Interviewer: This site puts exposed hydrophobic side chains on strands, next to loops bearing lysine and arginine. How does an antibody cover the greasy part while satisfying the polar edges? The target is the S1 motif domain of small ribosomal subunit protein bS1 from Rickettsia typhi.

Its sequence is: GEFVDGTIFGRVKGGFTVDLSGVVAFLPGSQVDVRPIKDPTSIMNIKQPFKILSMDKKLGNIVVSRR

The starting Fv is: VH: QVQLVQSGAEVKKPGASVKVSCKAFGYIDDIDLVHWVRQAPGQGLEWVGWINPELGFKNYAQKFQGRVTMTRDTSISTAYMELSRLRSDDTAVYYCARIRTWPDEEDPDGYWGQGTMVTVSS VL: DIQMTQSPSSVSASVGDRVTIACRASQSISSDLNWYQQRPGKAPQLLIYAASSLQSGVPSRFSGSGSGTDFTLTINSLQPEDFATYYCQQYADVDLTFGGGTKLEIK

Modelled complex:
Amino acid sequence: GEFVDGTIFGRVKGGFTVDLSGVVAFLPGSQVDVRPIKDPTSIMNIKQPFKILSMDKKLGNIVVSRR
Amino acid sequence: QVQLVQSGAEVKKPGASVKVSCKAFGYIDDIDLVHWVRQAPGQGLEWVGWINPELGFKNYAQKFQGRVTMTRDTSISTAYMELSRLRSDDTAVYYCARIRTWPDEEDPDGYWGQGTMVTVSS
Amino acid sequence: DIQMTQSPSSVSASVGDRVTIACRASQSISSDLNWYQQRPGKAPQLLIYAASSLQSGVPSRFSGSGSGTDFTLTINSLQPEDFATYYCQQYADVDLTFGGGTKLEIK
Repeated sequence: GEFVDGTIFGRVKGGFTVDLSGVVAFLPGSQVDVRPIKDPTSIMNIKQPFKILSMDKKLGNIVVSRR
Repeated sequence: QVQLVQSGAEVKKPGASVKVSCKAFGYIDDIDLVHWVRQAPGQGLEWVGWINPELGFKNYAQKFQGRVTMTRDTSISTAYMELSRLRSDDTAVYYCARIRTWPDEEDPDGYWGQGTMVTVSS
Repeated sequence: DIQMTQSPSSVSASVGDRVTIACRASQSISSDLNWYQQRPGKAPQLLIYAASSLQSGVPSRFSGSGSGTDFTLTINSLQPEDFATYYCQQYADVDLTFGGGTKLEIK
């Protein structure tokens, strides 16, 4: 539930990949904004806050939200 | 057209595990998020979790943490859900689904598999 | 988790009637709500996405409305094939949840 800074660096099926200071997280498409984003490039490569929704340190399974 | 085809019905004893498969067919070769939803007889729909089959990211409902494992095999466009330490109240139809979450997209999501009946009995 | 409360749990109506089913979220979900129809023995089928958008192939007698916490599915001019159970489902949270369902019985 905490916020961390990250940068969206890739588009994948079902969402985006986010760099959290060297650790890769998944941003599901539904968690990008409360409203649909027409141009995904407008939010890419920009340092911005994300909320951590799920984290498994051993498996590197980190899921975040931008909403 | 998109089709999700699930593995056949299973009968299990308490304490066992079950692994259900969900294979995608159609013009979408790679699967977006695959959701798993179950429905006990005469009951409503209960979300179990999702997996991103491309990268393996996953999220499970808290109720199933520690008992469910979702995996995938991208070479055959198949997602899996394994539920362990089965008990009688796990008896349900288990569905895989692609849930529509992006309005105004050309994505034809909203597809569900046919369901897999899992019966847990002594 | 975001709780989804449906009402009524069941309703009986006649062919031609207008039926309204309500769904309430425990916190704002904006318009991130789907409605499904499930006929006995079948998988759920998507009717409405994004609270009010009609899925391709769904008859225009189905409509959805609402945003925030209160949502409505309306069936105008009920047909015999509409006998089914209806579910709402939010996707605002990464943990998805469904309403408890509304069973529609045709008189």

Designer: It needs both close packing and well-placed polar partners. Every structure and outcome here is a computed view of the interface, and none is a laboratory measurement. Each mutant is compared with the incumbent, the best design so far. Binder residues are marked heavy or light, and numbering is sequential along each chain.

Interviewer: What does heavy T101H do?

Designer: Heavy Thr101 only grazes target Ser30. The mutant is level by the score, so threonine stays. Histidine does rest against Ser30, but heavy Phe57 loses target Val24, and the two may offset each other.

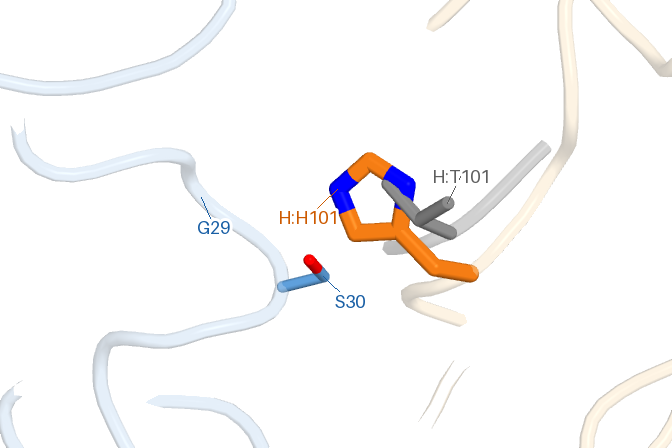
Heavy T101H beside target Gly29 and Ser30, with the old side chain gray, the new one orange and the target blue. Dashes in these pictures mark polar contacts in a single prediction; the text goes by what most predictions agree on, which may be fewer bonds.

Interviewer: And heavy P103Y/light D32E?

Designer: Heavy Pro103 lies against target Pro36, and light Asp32 forms a salt bridge with target Arg67. Predicted binding is about unchanged, and the incumbent remains. Glutamate keeps the bridge, while tyrosine takes target Gly29 and heavy Trp102 moves from Gly29 to Pro36, apparently an even trade.

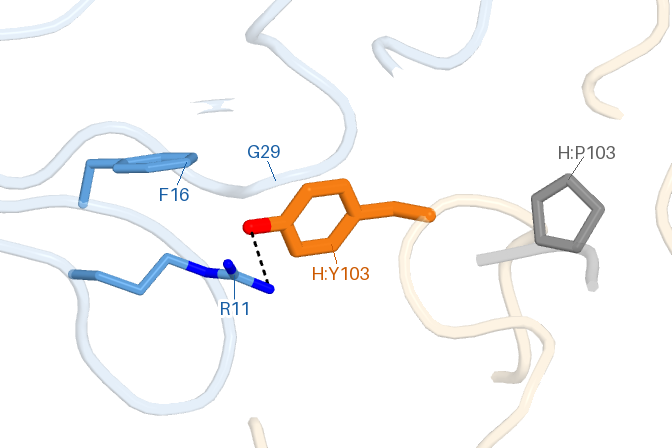
Heavy P103Y near target Arg11, Phe16 and Gly29, with the old binder laid onto the new pose.

Interviewer: What about heavy F57M?

Designer: Heavy Phe57, in CDR-H2, touches target Val24, Ala25, Phe26 and Asn61. The change is predicted to impair binding and is dropped. Methionine cannot be placed reliably, so I can only infer that a flexible chain covers this patch less well than a phenyl ring.

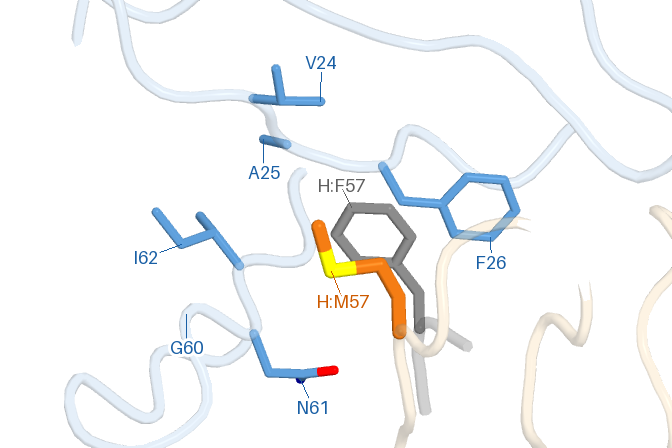
Heavy F57M with target Val24, Ala25, Phe26 and Asn61.

Interviewer: How does heavy L55F/K58L fare?

Designer: Heavy Leu55 contacts target Val12, and the backbone of heavy Lys58 hydrogen-bonds to target Asn61. The calculation disfavors the pair. Its pose is too uncertain for contacts to explain why.

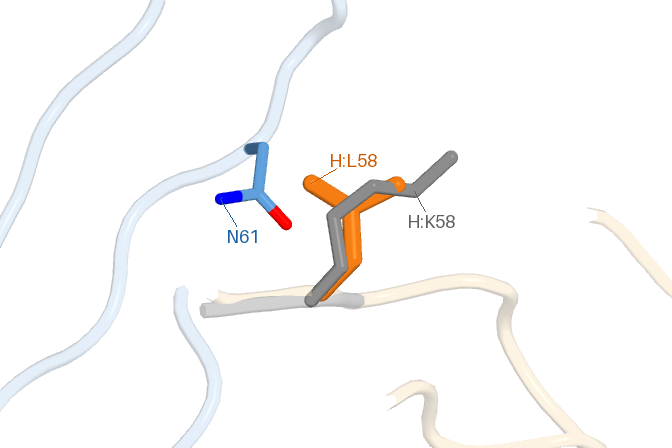
Heavy K58L beside target Asn61.

Interviewer: And heavy D32Y/W50P?

Designer: Heavy Asp32 meets target Lys13 and Gly14, while heavy Trp50 covers target Phe26, Pro28 and Val63. This mutant is far inferior by the score and has no dependable pose. Proline removes a broad ring and may distort the backbone, though the tyrosine could share the blame.

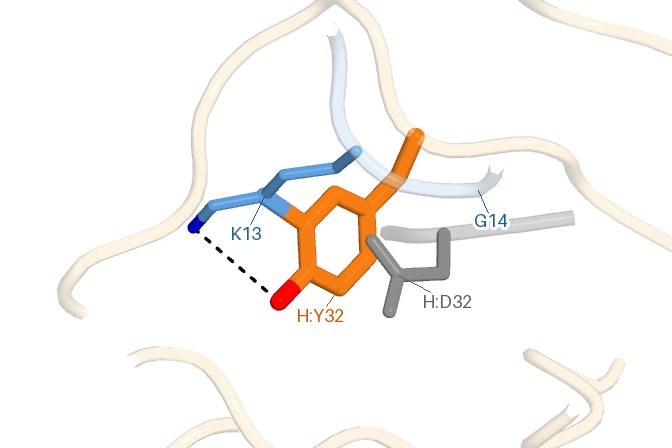
Heavy D32Y beside target Lys13 and Gly14.

Interviewer: What happens with heavy N52Q/K58I?

Designer: Heavy Asn52 hydrogen-bonds to the backbone of target Lys13 and touches target Phe26; heavy Lys58 has its backbone bond to target Asn61. The pair is predicted to boost binding greatly and becomes the incumbent. Those contacts persist, isoleucine adds packing against Asn61, and heavy Glu54 settles against target Val12 and Lys13, although heavy Phe57 loses target Val24. CDR-H2 probably fits more snugly, but neither change can take the credit alone.

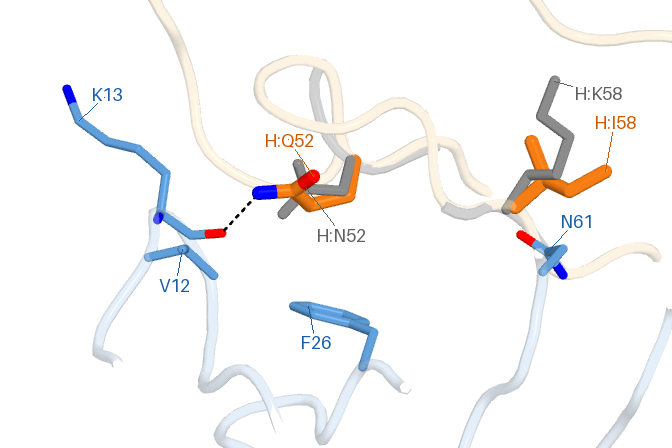
Heavy N52Q/K58I with target Val12, Lys13, Phe26 and Asn61.

Interviewer: From there, what does heavy I58Q/light A92W do?

Designer: Heavy Ile58 packs and bonds with target Asn61, and the backbone of light Ala92 bonds to target Gln31 and Arg67. The mutant is predicted to diminish binding and is set aside. The backbone bonds survive, and tryptophan adds packing against target Val34 and Arg67. However, glutamine loses the Asn61 packing and heavy Glu54 no longer lies against target Lys13, which may outweigh the gain.

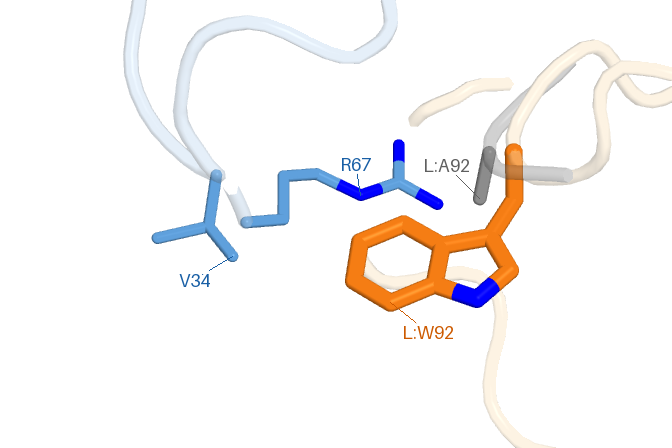
Light A92W beside target Val34 and Arg67.

Interviewer: And heavy Q52M/P103Y?

Designer: Heavy Gln52 bonds to the backbone of target Lys13 and touches target Phe26; heavy Pro103 meets target Pro36. The calculation strongly disfavors this pair. Methionine contacts target Val12 and Phe26, tyrosine meets target Gly29, and heavy Trp102 gains target Arg35. But the Lys13 bond disappears, and heavy Asp32 leaves target Lys13 and Gly14. Losing hold of that loop is the likely cost.

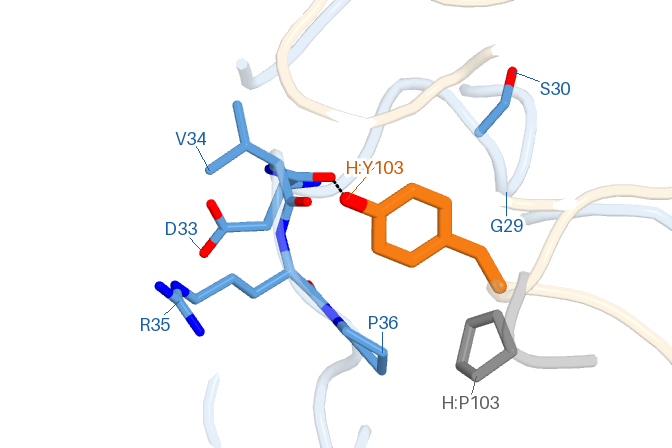
Heavy P103Y near target Gly29, Arg35 and Pro36, with the old binder laid onto the new pose.

Interviewer: What about heavy W50Y/light V94T?

Designer: Heavy Trp50 spans target Phe26, Pro28 and Val63, and light Val94 touches target Gln31 and Leu53. These changes are predicted to impair binding severely. Tyrosine only skims the tryptophan's patch and threonine keeps just Leu53, suggesting that too much hydrophobic coverage is lost.

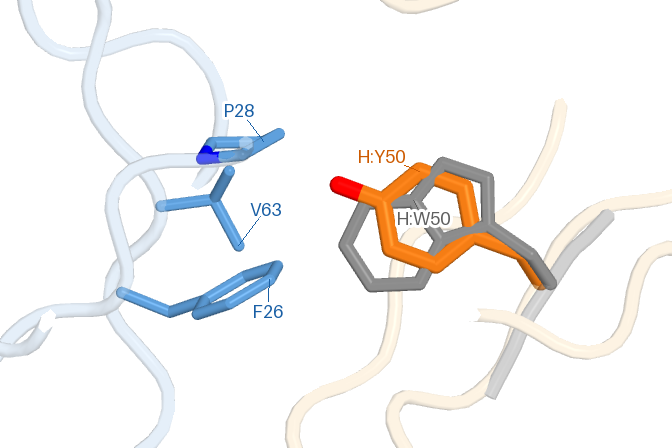
Heavy W50Y with target Phe26, Pro28 and Val63.

Interviewer: How does heavy Q52Y/F57H compare?

Designer: Heavy Gln52 engages target Lys13 and Phe26, and heavy Phe57 covers target Ala25, Phe26 and Asn61. By the score, the mutant is far inferior. Without a trustworthy pose the reason is conjecture: tyrosine may crowd the site, and histidine may be too small and polar.

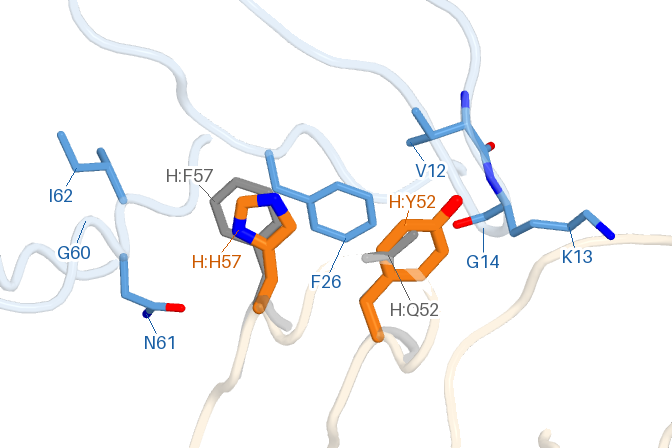
Heavy Q52Y/F57H laid onto the earlier design's pose, near target Lys13, Phe26 and Asn61.

Interviewer: What about heavy P103Y/light D32E on the current incumbent?

Designer: Again heavy Pro103 touches target Pro36, and light Asp32 pairs with target Arg67. This time the changes are predicted to improve binding, and both are carried forward. Glutamate keeps the salt bridge. Tyrosine lies along target Gly29, Ser30, Arg35 and Pro36, and hydrogen-bonds to the backbone of target Asp33 and Arg35. Since the same pair is neutral on the starting design, the altered CDR-H2 may position the binder so that tyrosine can reach this loop.

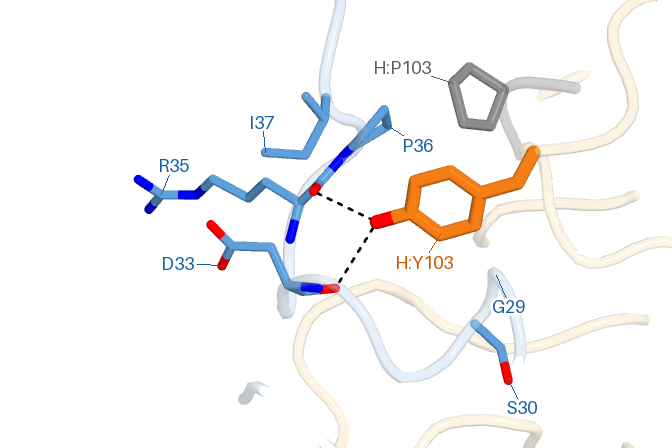
Heavy P103Y with target Gly29, Ser30, Asp33, Arg35 and Pro36, the old binder laid onto the new pose.

Interviewer: And heavy F57W/light A92V?

Designer: Heavy Phe57 sits on target Ala25, Phe26 and Asn61, and light Ala92 makes backbone bonds to target Gln31 and Arg67. The pair is predicted to diminish binding sharply. Tryptophan adds target Val24 and a bond to the backbone of target Ile62, yet valine loses the Arg67 bond and heavy Glu54 leaves target Val12. The extra bulk may displace neighboring contacts.

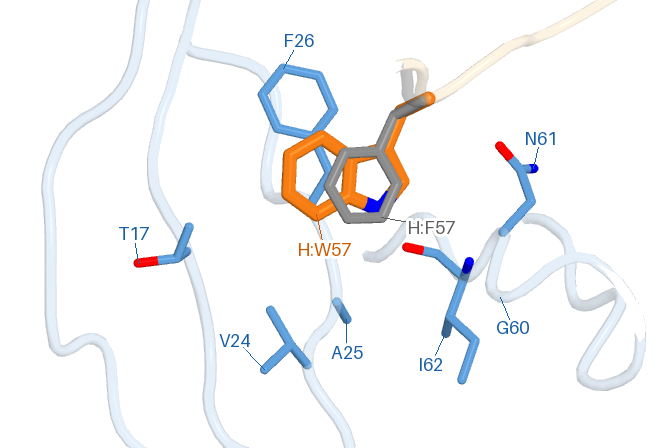
Heavy F57W with target Val24, Phe26, Asn61 and Ile62.

Interviewer: What does heavy D32I/W102Y do?

Designer: Heavy Asp32 now touches target Lys13 and bonds to the backbone of target Gly14; heavy Trp102 rests on target Pro36. The mutant is heavily disfavored by the calculation. Both packing contacts remain, but isoleucine cannot make the Gly14 bond, and heavy Tyr103 trades target Ser30 for Phe16. Losing an acidic bonding partner beside lysine may matter, as may the smaller ring.

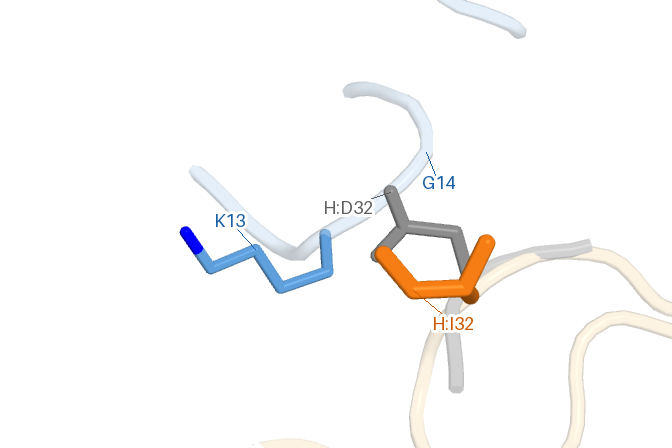
Heavy D32I beside target Lys13 and Gly14.

Interviewer: And heavy W50F/Y103Q?

Designer: Heavy Trp50 covers target Phe26, Pro28 and Val63, while heavy Tyr103 packs and bonds along the target loop from Gly29 to Pro36. The result is inferior by the score. Phenylalanine reaches only Phe26 and glutamine finds no lasting partner, so both plausibly contribute.

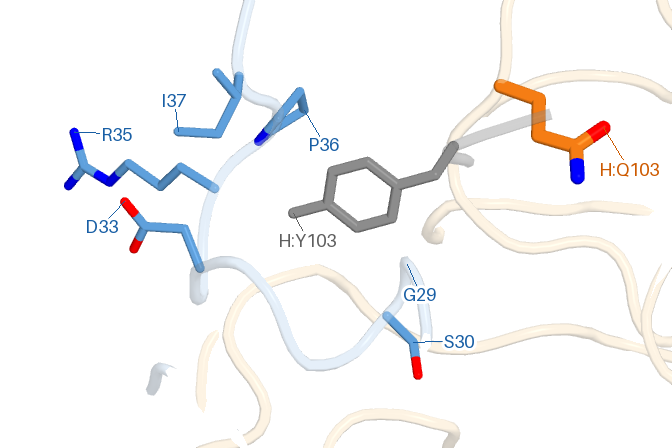
Heavy Y103Q near target Gly29, Asp33, Arg35 and Pro36.

Interviewer: How about heavy L33I?

Designer: Heavy Leu33 leans on target Phe26. The change is predicted to impair binding, so leucine stays. Isoleucine keeps Phe26 and adds target Gly14, while heavy Tyr103 loses target Ser30. Branching nearer the backbone may shift the loops, but the contacts offer no clear explanation.

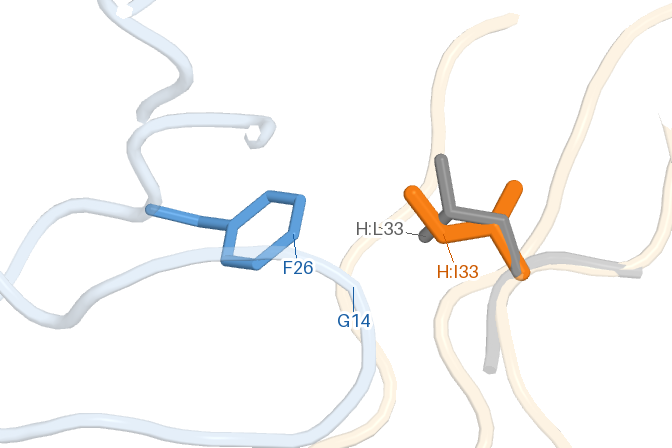
Heavy L33I beside target Gly14 and Phe26.

Interviewer: And heavy R100P?

Designer: Heavy Arg100, in CDR-H3, has no persistent contact with the target. The calculation favors the change, and this mutant becomes the incumbent. Proline has no such contact either, and heavy Phe57 loses target Asn61, so contacts do not explain the gain. Proline may stiffen the loop, or removing a positive charge may help near this basic site.

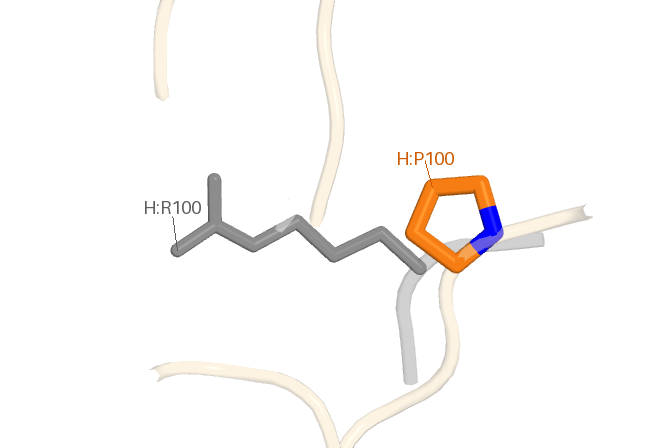
Heavy R100P, with no target residue close enough to be drawn.

Interviewer: Which design is best overall?

Designer: The one carrying heavy N52Q/K58I/R100P/P103Y and light D32E. It is far superior to the start by the score, and its interface is predicted with confidence.

Its sequence is: VH: QVQLVQSGAEVKKPGASVKVSCKAFGYIDDIDLVHWVRQAPGQGLEWVGWIQPELGFINYAQKFQGRVTMTRDTSISTAYMELSRLRSDDTAVYYCARIPTWYDEEDPDGYWGQGTMVTVSS VL: DIQMTQSPSSVSASVGDRVTIACRASQSISSELNWYQQRPGKAPQLLIYAASSLQSGVPSRFSGSGSGTDFTLTINSLQPEDFATYYCQQYADVDLTFGGGTKLEIK

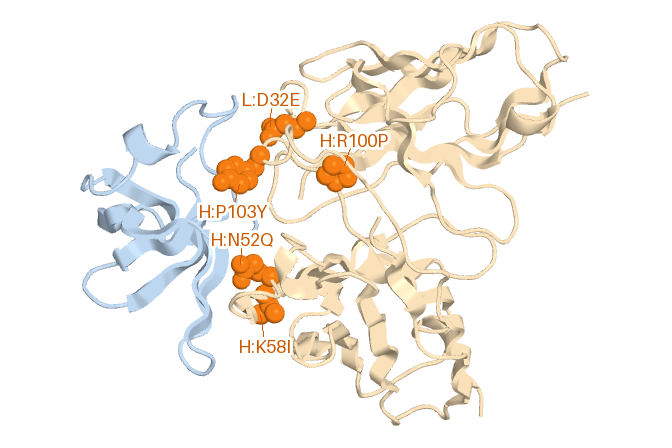
The final complex, with the target pale blue, the binder pale orange and side chains that differ from the start as orange spheres.

Interviewer: So what does this target want from a binder?

Designer: The predictions favor a fitted hydrophobic cover around target Phe26, made of heavy Leu33, Trp50 and Phe57, with the tryptophan broad enough to reach target Pro28 and Val63. They also favor heavy Gln52 and Ile58 as a pair, one bonding to the backbone of target Lys13 and the other packing against target Asn61.

At the edges, the preferred design sets acids against bases: heavy Asp30 with target Lys13, and light Glu32 with target Arg67. Small light Ala92 supplies backbone bonds, and light Val94 covers target Leu53. In CDR-H3, the predictions favor heavy Pro100 with aromatic Trp102 and Tyr103. The tyrosine's placement varies, and in the final model it lies against target Gly14 and Gly29.

They discourage shrinking heavy Trp50, replacing heavy Phe57, rebranching heavy Leu33, or removing hydrogen-bonding side chains at heavy positions 32 and 52, though much of that evidence comes from paired changes. Larger side chains that add contacts are no assurance of better predicted binding when existing contacts give way.